The binder covered a patch of 5-formyltetrahydrofolate cyclo-ligase from Cytophagales where a helix, short strands and loops bring aromatic, aliphatic and charged side chains together. It was a 66-residue minibinder that met this surface with its second and third helices and the loop between them. All structures and binding effects described here were predicted by computer, not measured in a laboratory.

Target: MRKADLRKLMLQQRKALPLEEVNFRSQRMASLFFQRFRLNPGITVHVFLPIIRNKEVNTWPFIERLRLEHPEVRVAVPVTDITENNLSHHILTDEAVLVENAWGIPEPQHAHVISAAEVDMVLLPLLAFDKTGHRVGYGKGYYDRFLADCRPNVLKIGLSLEPPVEQIADAGLHDIPLDFAITPAGIWAF

Starting binder: DRERREEAERAARRFIERIDAAEDPEEARRVAEEARAYLFERFGDVEAQRLFMRVLNRYRRKIRRQ

Predicted structure:
Amino acid sequence: MRKADLRKLMLQQRKALPLEEVNFRSQRMASLFFQRFRLNPGITVHVFLPIIRNKEVNTWPFIERLRLEHPEVRVAVPVTDITENNLSHHILTDEAVLVENAWGIPEPQHAHVISAAEVDMVLLPLLAFDKTGHRVGYGKGYYDRFLADCRPNVLKIGLSLEPPVEQIADAGLHDIPLDFAITPAGIWAF
Amino acid sequence: DRERREEAERAARRFIERIDAAEDPEEARRVAEEARAYLFERFGDVEAQRLFMRVLNRYRRKIRRQ
């Protein structure tokens, strides 16, 4: 199945999920994450803020445990810059507040801007992934550009509400694959 | 509306008071889990995230001072 077809299919499947099921699956995925991955003091973990109404993975169980149980880990969140067609990245300080932007999306204020080169681990949003670690996003290329600016050894972890598909037929040579994917059922390594 | 927003602010303050009273990190974590469940069930997407961030930030400021 091609990326465009997978986007349509997965968006329809997400609409059908009750929010309670998304939250339940997200909490299970967070438990798996903290069981598997070592979080050395001083690393920067990059995690998206969910658009809850779009049935995205609820990343707050991840952010909660990072900020409560791993106080020396820095949590960075993306902000979409529509004008530059790019992401900027912001450390959640203890003084940061979230506000609603013009698109109804949570956005941090009183946060430090950082470069992609400072990020050690990325929790990536996706609509689908395959058994080779390729993913389908929302089609704007924000994360492929972000990952291209990261250090080569950045750990790339996809968060998926659904199991992998067999293969994404039109995965490009320049698409950056995942290192791992977390589903509610377990962790995939590539 | 104003009444729901005032309710949300009161709920967040009560969770913050419980965080302040927590004697160990495990108790604080249980309060945070409860706050997340309550706030996201009762309030809008961005508002719930904003309020939950305040709860988490309060805990972090508490442990920073100790």
């Amino acid at each position: 199945m091609r990326k465009a077809d997978l986007r349509k299919l997965m968006l329809q499947q997400r609409k059908a999920l009750p929010l309670e099921e998304v939250n339940f699956r997200s909490q299970r995925m967070a438990s798996l994450f903290f069981q598997r991955f070592r979080l050395n003091p001083g690393i920067t973990v990059h995690v998206f803020l969910p658009i809850i109404r779009n049935k995205e993975v609820n990343t707050w169980p991840f952010i909660e445990r990072l900020r409560l149980e791993h106080p020396e880990v820095r949590v960075a969140v993306p902000v979409t810059d529509i004008t530059e067609n790019n992401l900027s990245h912001h450390i959640l300080t203890d003084e940061a507040v979230l506000v609603e932007n013009a698109w109804g999306i949570p956005e941090p204020q009183h946060a430090h801007v950082i470069s992609a080169a400072e990020v050690d681990m990325v929790l990536l949003p996706l609509l689908a992934f395959d058994k080779t670690g390729h993913r389908v996003g929302y089609g704007k290329g924000y994360y492929d550009r972000f990952l291209a600016d990261c250090r080569p050894n950045v750990l790339k972890i996809g968060l998926s509400l659904e199991p992998p598909v067999e293969q994404i037929a039109d995965a490009g040579l320049h698409d950056i694959p995942l290192d791992f994917a977390i589903t509610p059922a377990g962790i995939w390594a590539f | 509306d104003r009444e729901r927003r005032e309710e949300a602010e009161r709920a967040a303050r009560r969770f913050i008071e419980r965080i302040d009273a927590a004697e160990d990190p495990e108790e604080a974590r249980r309060v945070a889990e409860e706050a997340r469940a309550y706030l996201f069930e009762r309030f809008g997407d961005v508002e719930a995230q904003r309020l939950f961030m305040r709860v988490l930030n309060r805990y972090r400021r508490k442990i920073r001072r100790q």

Each trial mutated the template, the best design so far. Mutated residues belong to the binder, and their contact partners to the target.

## Trial 1

The Glu33 to Ala, Gly44 to Ala variant was predicted to bind more avidly than the starting design. Glu33, on the second helix, had sat near the target's Glu64, so alanine removed a likely repulsion. Loop position 44 had no steady contact either way, though alanine may stiffen the backbone. Either could have helped, and both were carried forward.

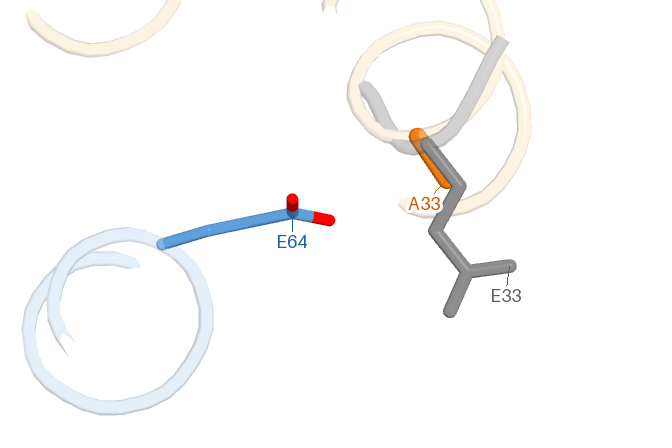
Glu33 to Ala beside Glu64, with the old side chain gray, the new one orange and target residues blue. In every panel, a dashed line is a polar contact in that particular model; the text goes by what most predictions agree on, which may be fewer bonds.

## Trial 2

Asp45 to Leu, Val46 to Asn, Gln49 to Trp and Arg60 to Ala were computed to be unfavorable together. The binder shifted, losing the salt bridges from Asp45 to the target's Arg53 and from Arg60 to Asp94. Trp49 still lay against the target's Trp60 but lacked glutamine's hydrogen bonds, and Asn46 left valine's site beside Pro106.

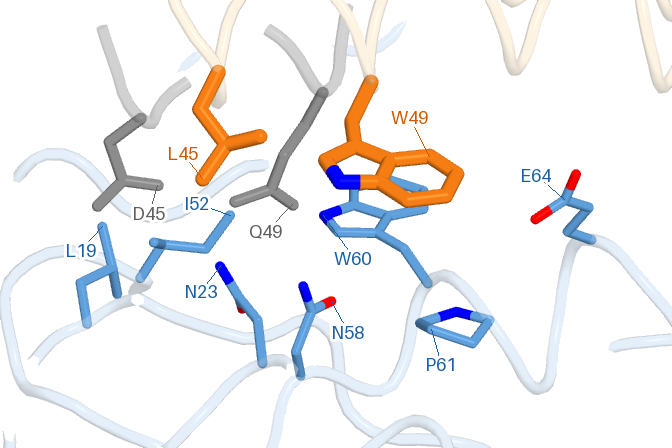
Gln49 to Trp and Asp45 to Leu, with target residues including Leu19, Asn23, Trp60 and Glu64.

## Trial 3

Asp45 to Tyr, Arg50 to Phe, Met53 to Phe and Leu56 to Gln were predicted to be highly detrimental. Both phenylalanines touched the target's Leu98, but the binder moved and Tyr45 could not keep the salt bridge. Gln56 traded nonpolar contact with the target's Trp60 and Leu68 for hydrogen bonds. New contacts evidently did not guarantee a better fit.

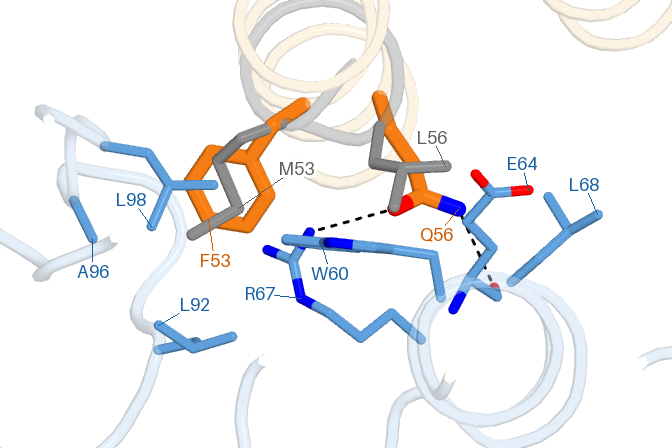
Met53 to Phe and Leu56 to Gln among the target's Trp60, Glu64, Arg67 and Leu98.

## Trial 4

According to the prediction, Arg36 to Gln, Gln49 to Asn, Phe52 to Tyr and Tyr59 to Arg made the binder much worse at holding the target. No reliable binding arrangement emerged, leaving the cause uncertain. Arg36, Gln49 and Phe52 had all surrounded the target's Trp60, and Tyr59 had rested on Leu68.

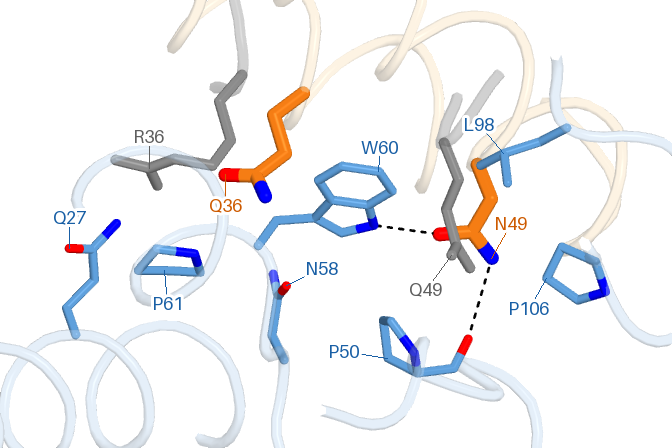
Gln49 to Asn and Arg36 to Gln, with the target's Pro50, Trp60 and Pro61.

## Trial 5

With Arg29 to Lys and Arg36 to Phe introduced, predicted affinity held steady. Phe36 gave up the salt bridge to the target's Glu64 but spread across Asn23, Gln27 and Asn58 while still covering Trp60 and Pro61. Lys29 left Leu68 and paired with Glu69. Gains and losses may have balanced, and the template stayed.

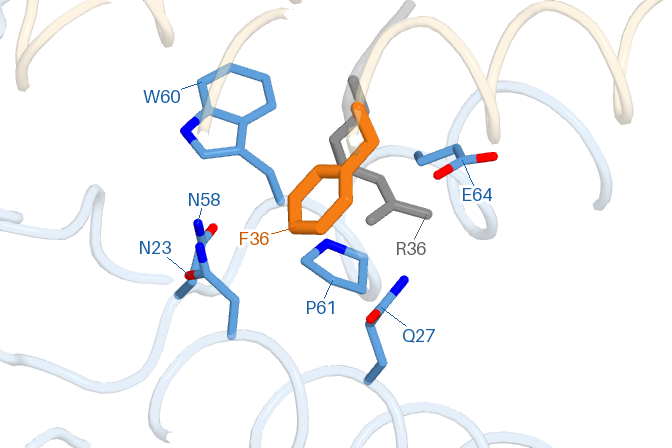
Arg36 to Phe near the target's Gln27, Asn58, Trp60, Pro61 and Glu64.

## Trial 6

The variant with Arg29 to Gln, Arg60 to Lys, Arg61 to Lys and Ile63 to Thr was expected to bind less avidly than the template. Positions 29, 61 and 63 lost steady contact. Lys60 kept the salt bridge to the target's Asp94 but not the hydrogen bond to Arg67's backbone, suggesting that arginine offered more than charge.

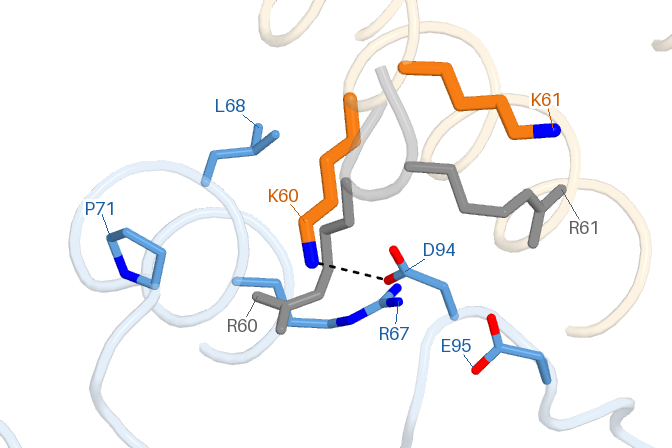
Arg60 to Lys and Arg61 to Lys near the target's Arg67, Leu68 and Asp94.

## Trial 7

Asn57 to Thr with Arg60 to Glu was computed to be very unfavorable. Asn57, on the third helix, had hydrogen-bonded to the target's Arg67 and the backbones of Asp94 and Ala96, whereas threonine merely touched Asp94. Glu60 paired with Arg67, but salt bridges to Asp94 vanished, including that of the binder's Arg64. The new pairing apparently could not replace this network.

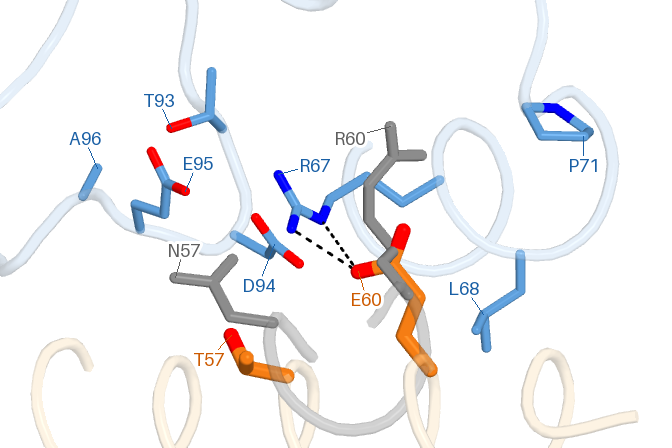
Arg60 to Glu and Asn57 to Thr beside the target's Arg67, Asp94 and Ala96.

## Trial 8

Asp45 to Arg with Met53 to Ile was likely to be severely detrimental, and the complex could not be modelled confidently. Arginine might have repelled the target's Arg53. Isoleucine, branched near its backbone, might have fitted poorly in methionine's site among the target's Trp60, Leu92, Ala96 and Leu98.

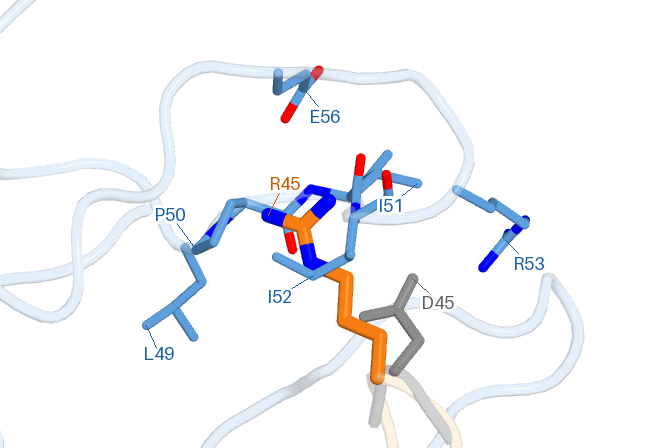
Asp45 to Arg, laid onto the template's pose near the target's Ile52 and Arg53.

## Trial 9

Asp45 to Gly, Val46 to Leu, Leu56 to Tyr and Arg61 to Lys left the binder far worse at holding the target, according to the prediction. No dependable pose was found. Glycine removed the loop's acidic group, and larger side chains might have crowded the target's Pro106 (position 46) or Trp60 and Leu68 (position 56).

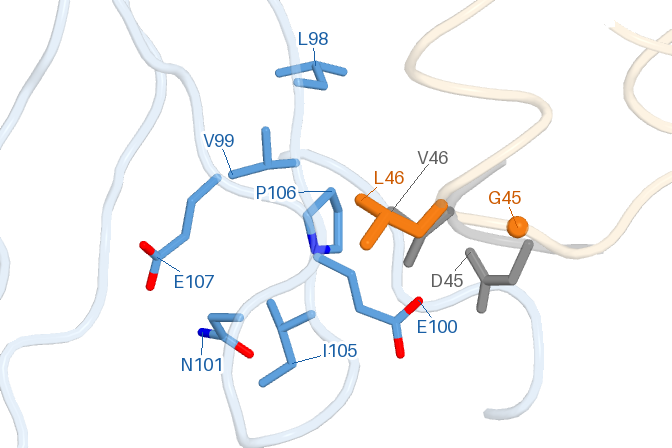
Val46 to Leu and Asp45 to Gly, laid onto the template's pose near the target's Glu100, Ile105 and Pro106.

## Trial 10

With Ala32 to Ile and Arg50 to Tyr introduced, computed affinity fell. Ile32 pressed against the target's Glu64 and Leu68, which alanine had only grazed, while the binder's Arg29 lost Leu68. Tyr50 scarcely reached Leu98, where arginine had rested. These small changes did not clearly explain the decline.

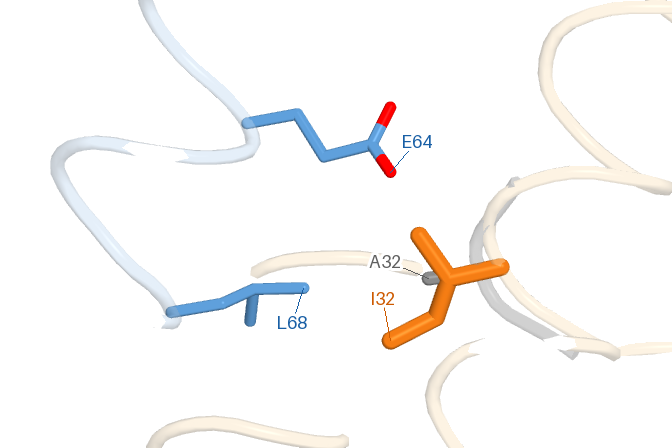
Ala32 to Ile facing the target's Glu64 and Leu68.

## Trial 11

The variant with Arg36 to Phe, Arg50 to Ala, Met53 to Leu and Tyr59 to Ala was predicted to bind more avidly than the template. Phe36 covered the target's Gln27, Asn58, Trp60 and Pro61. Leu53 kept methionine's contacts with Trp60, Ala96 and Leu98, exchanging Leu92 for Val97. Ala50 and Ala59 still touched Leu98 and Leu68, respectively, so long side chains seemed unnecessary there.

Elsewhere, the binder's Phe40 gained a backbone hydrogen bond to Asn23, while Asp45 let go of the target's Ile52. No single mutation could be credited, and all four entered the template.

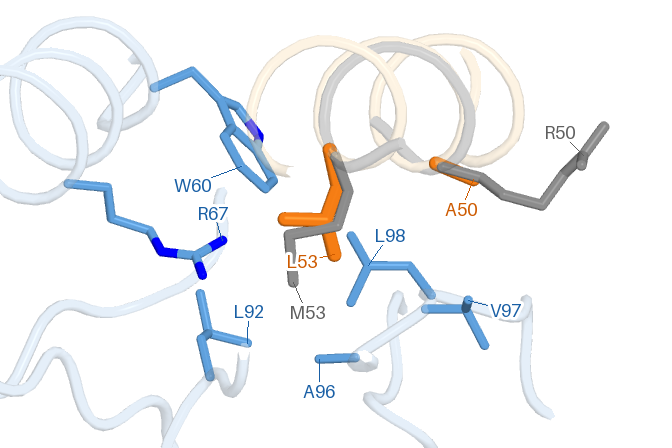
Met53 to Leu and Arg50 to Ala against the target's Trp60, Ala96, Val97 and Leu98.

## Trial 12

Tyr38 to Glu with Arg64 to Lys had no appreciable predicted effect. Position 38 made no steady contact in either form. Near the binder's end, Lys64 exchanged arginine's contact with the target's Pro71 for a salt bridge to Asp94, apparently an even trade. Neither mutation was kept.

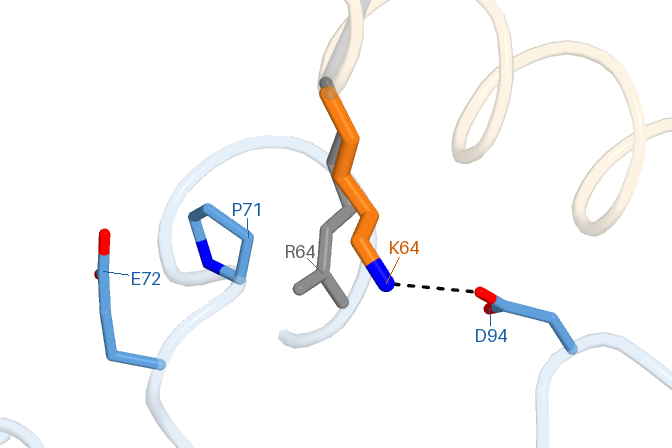
Arg64 to Lys near the target's Pro71, Glu72 and Asp94.

## Trial 13

Phe40 to Ser with Phe52 to Tyr was likely to be detrimental to binding. Serine lost the contact with the target's Trp60 and the hydrogen bond to Asn23. Tyr52 stayed on Trp60 and hydrogen-bonded to Glu64. Uncovering the tryptophan may have cost binding, as may the expense of stripping water from the new hydroxyl.

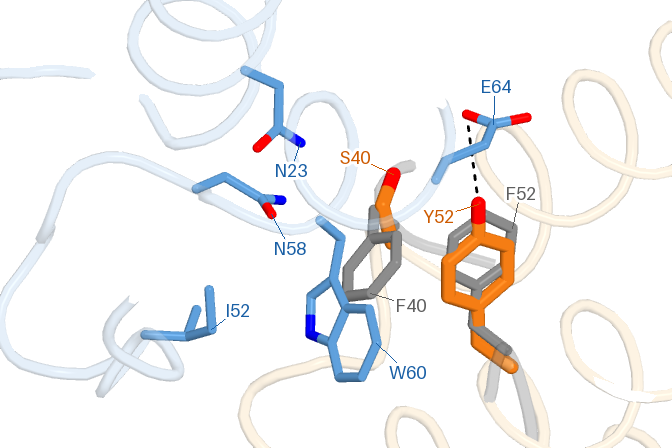
Phe40 to Ser and Phe52 to Tyr around the target's Asn23, Trp60 and Glu64.

## Trial 14

In the prediction, Ala32 to Tyr, Phe36 to Tyr, Arg60 to Asp and Ile63 to Pro weakened the binder's hold. Tyr32 reached the target's Glu64 and Leu68, while Tyr36 hydrogen-bonded to Asn23's backbone but left Trp60. Asp60 and Pro63 had no steady partners, and proline may also have disturbed the helix.

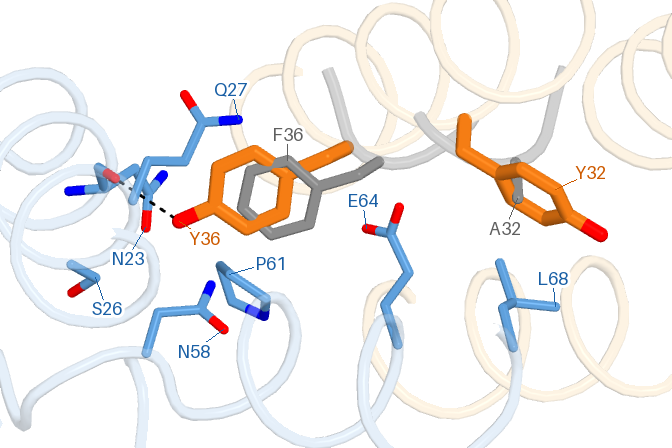
Phe36 to Tyr and Ala32 to Tyr, with the target's Asn23, Gln27, Glu64 and Leu68.

## Trial 15

With Phe36 to Glu and Leu56 to Val introduced, modelled affinity dropped. Glu36 still touched the target's Trp60 and Pro61 but brought negative charge close to Glu64. The shorter Val56 touched Arg67 and no longer reached Trp60. Both repulsion and looser packing were plausible causes.

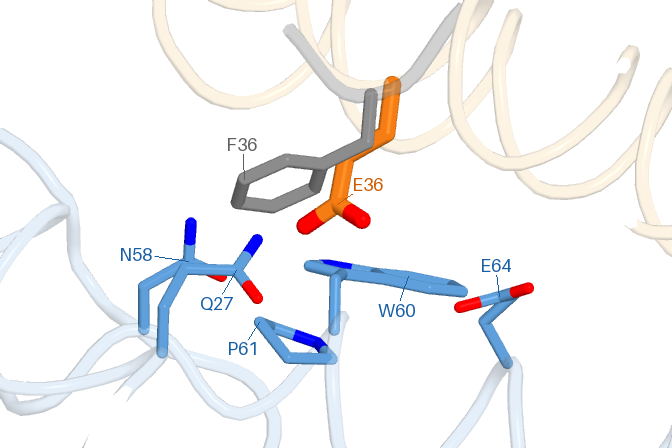
Phe36 to Glu near the target's Trp60, Pro61 and Glu64.

## Trial 16

The Phe36 to Arg, Leu56 to Phe variant was expected to bind far less avidly than the template. Arg36 regained its salt bridge to the target's Glu64, but both new residues lost contact with Trp60. Earlier templates had tolerated Arg36, so Phe56 may have been too bulky, although it was never tested alone.

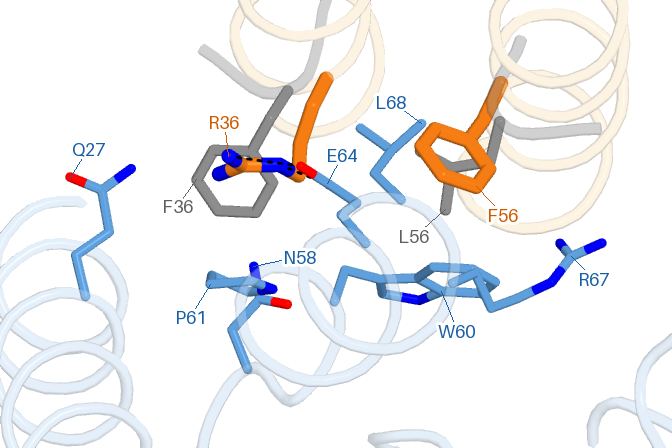
Phe36 to Arg and Leu56 to Phe around the target's Trp60, Glu64, Arg67 and Leu68.

## What the predictions favor

The best design came from trial 11 and had a confidently modelled interface. It carried Glu33 to Ala, Arg36 to Phe, Gly44 to Ala, Arg50 to Ala, Met53 to Leu and Tyr59 to Ala.

Final binder: DRERREEAERAARRFIERIDAAEDPEEARRVAAEAFAYLFERFADVEAQALFLRVLNRARRKIRRQ

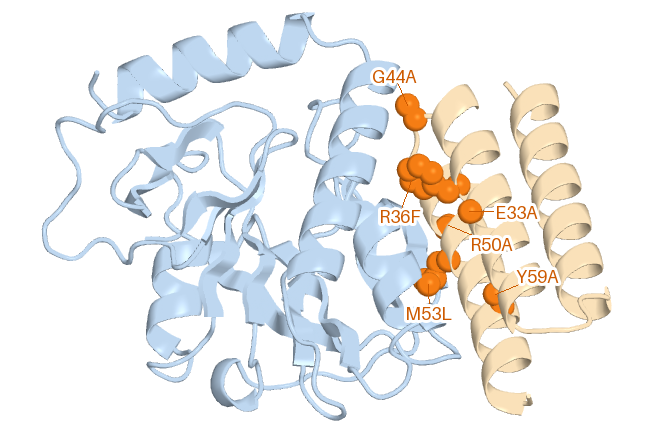
The final complex, with the target pale blue, the binder pale orange and side chains that differ from the start as orange spheres.

The predictions favored enclosing the target's Trp60 with nonpolar binder residues: phenylalanine at 36, 40 and 52, and leucine at 53 and 56. Arginine at 36 and methionine at 53 were also tolerated. Val46 covered the target's Pro106, and alanine sufficed at 50 and 59.

The favored polar anchors were the binder's Gln49, hydrogen-bonded to Trp60 and Pro50's backbone, and its Asn57 and Arg60, which engaged the target's Arg67 and Asp94. Every variant replacing Gln49, Leu56, Asn57, Arg60 or Asp45 fared worse, although Asp45's own contacts came and went.

Because mutations came in groups, these preferences remain inferences. They argue against acidic residues at binder positions 33 and 36 near the target's Glu64, extra bulk at 32, and substitutions that uncover the target's Trp60 or break the hydrogen bonds around Asp94.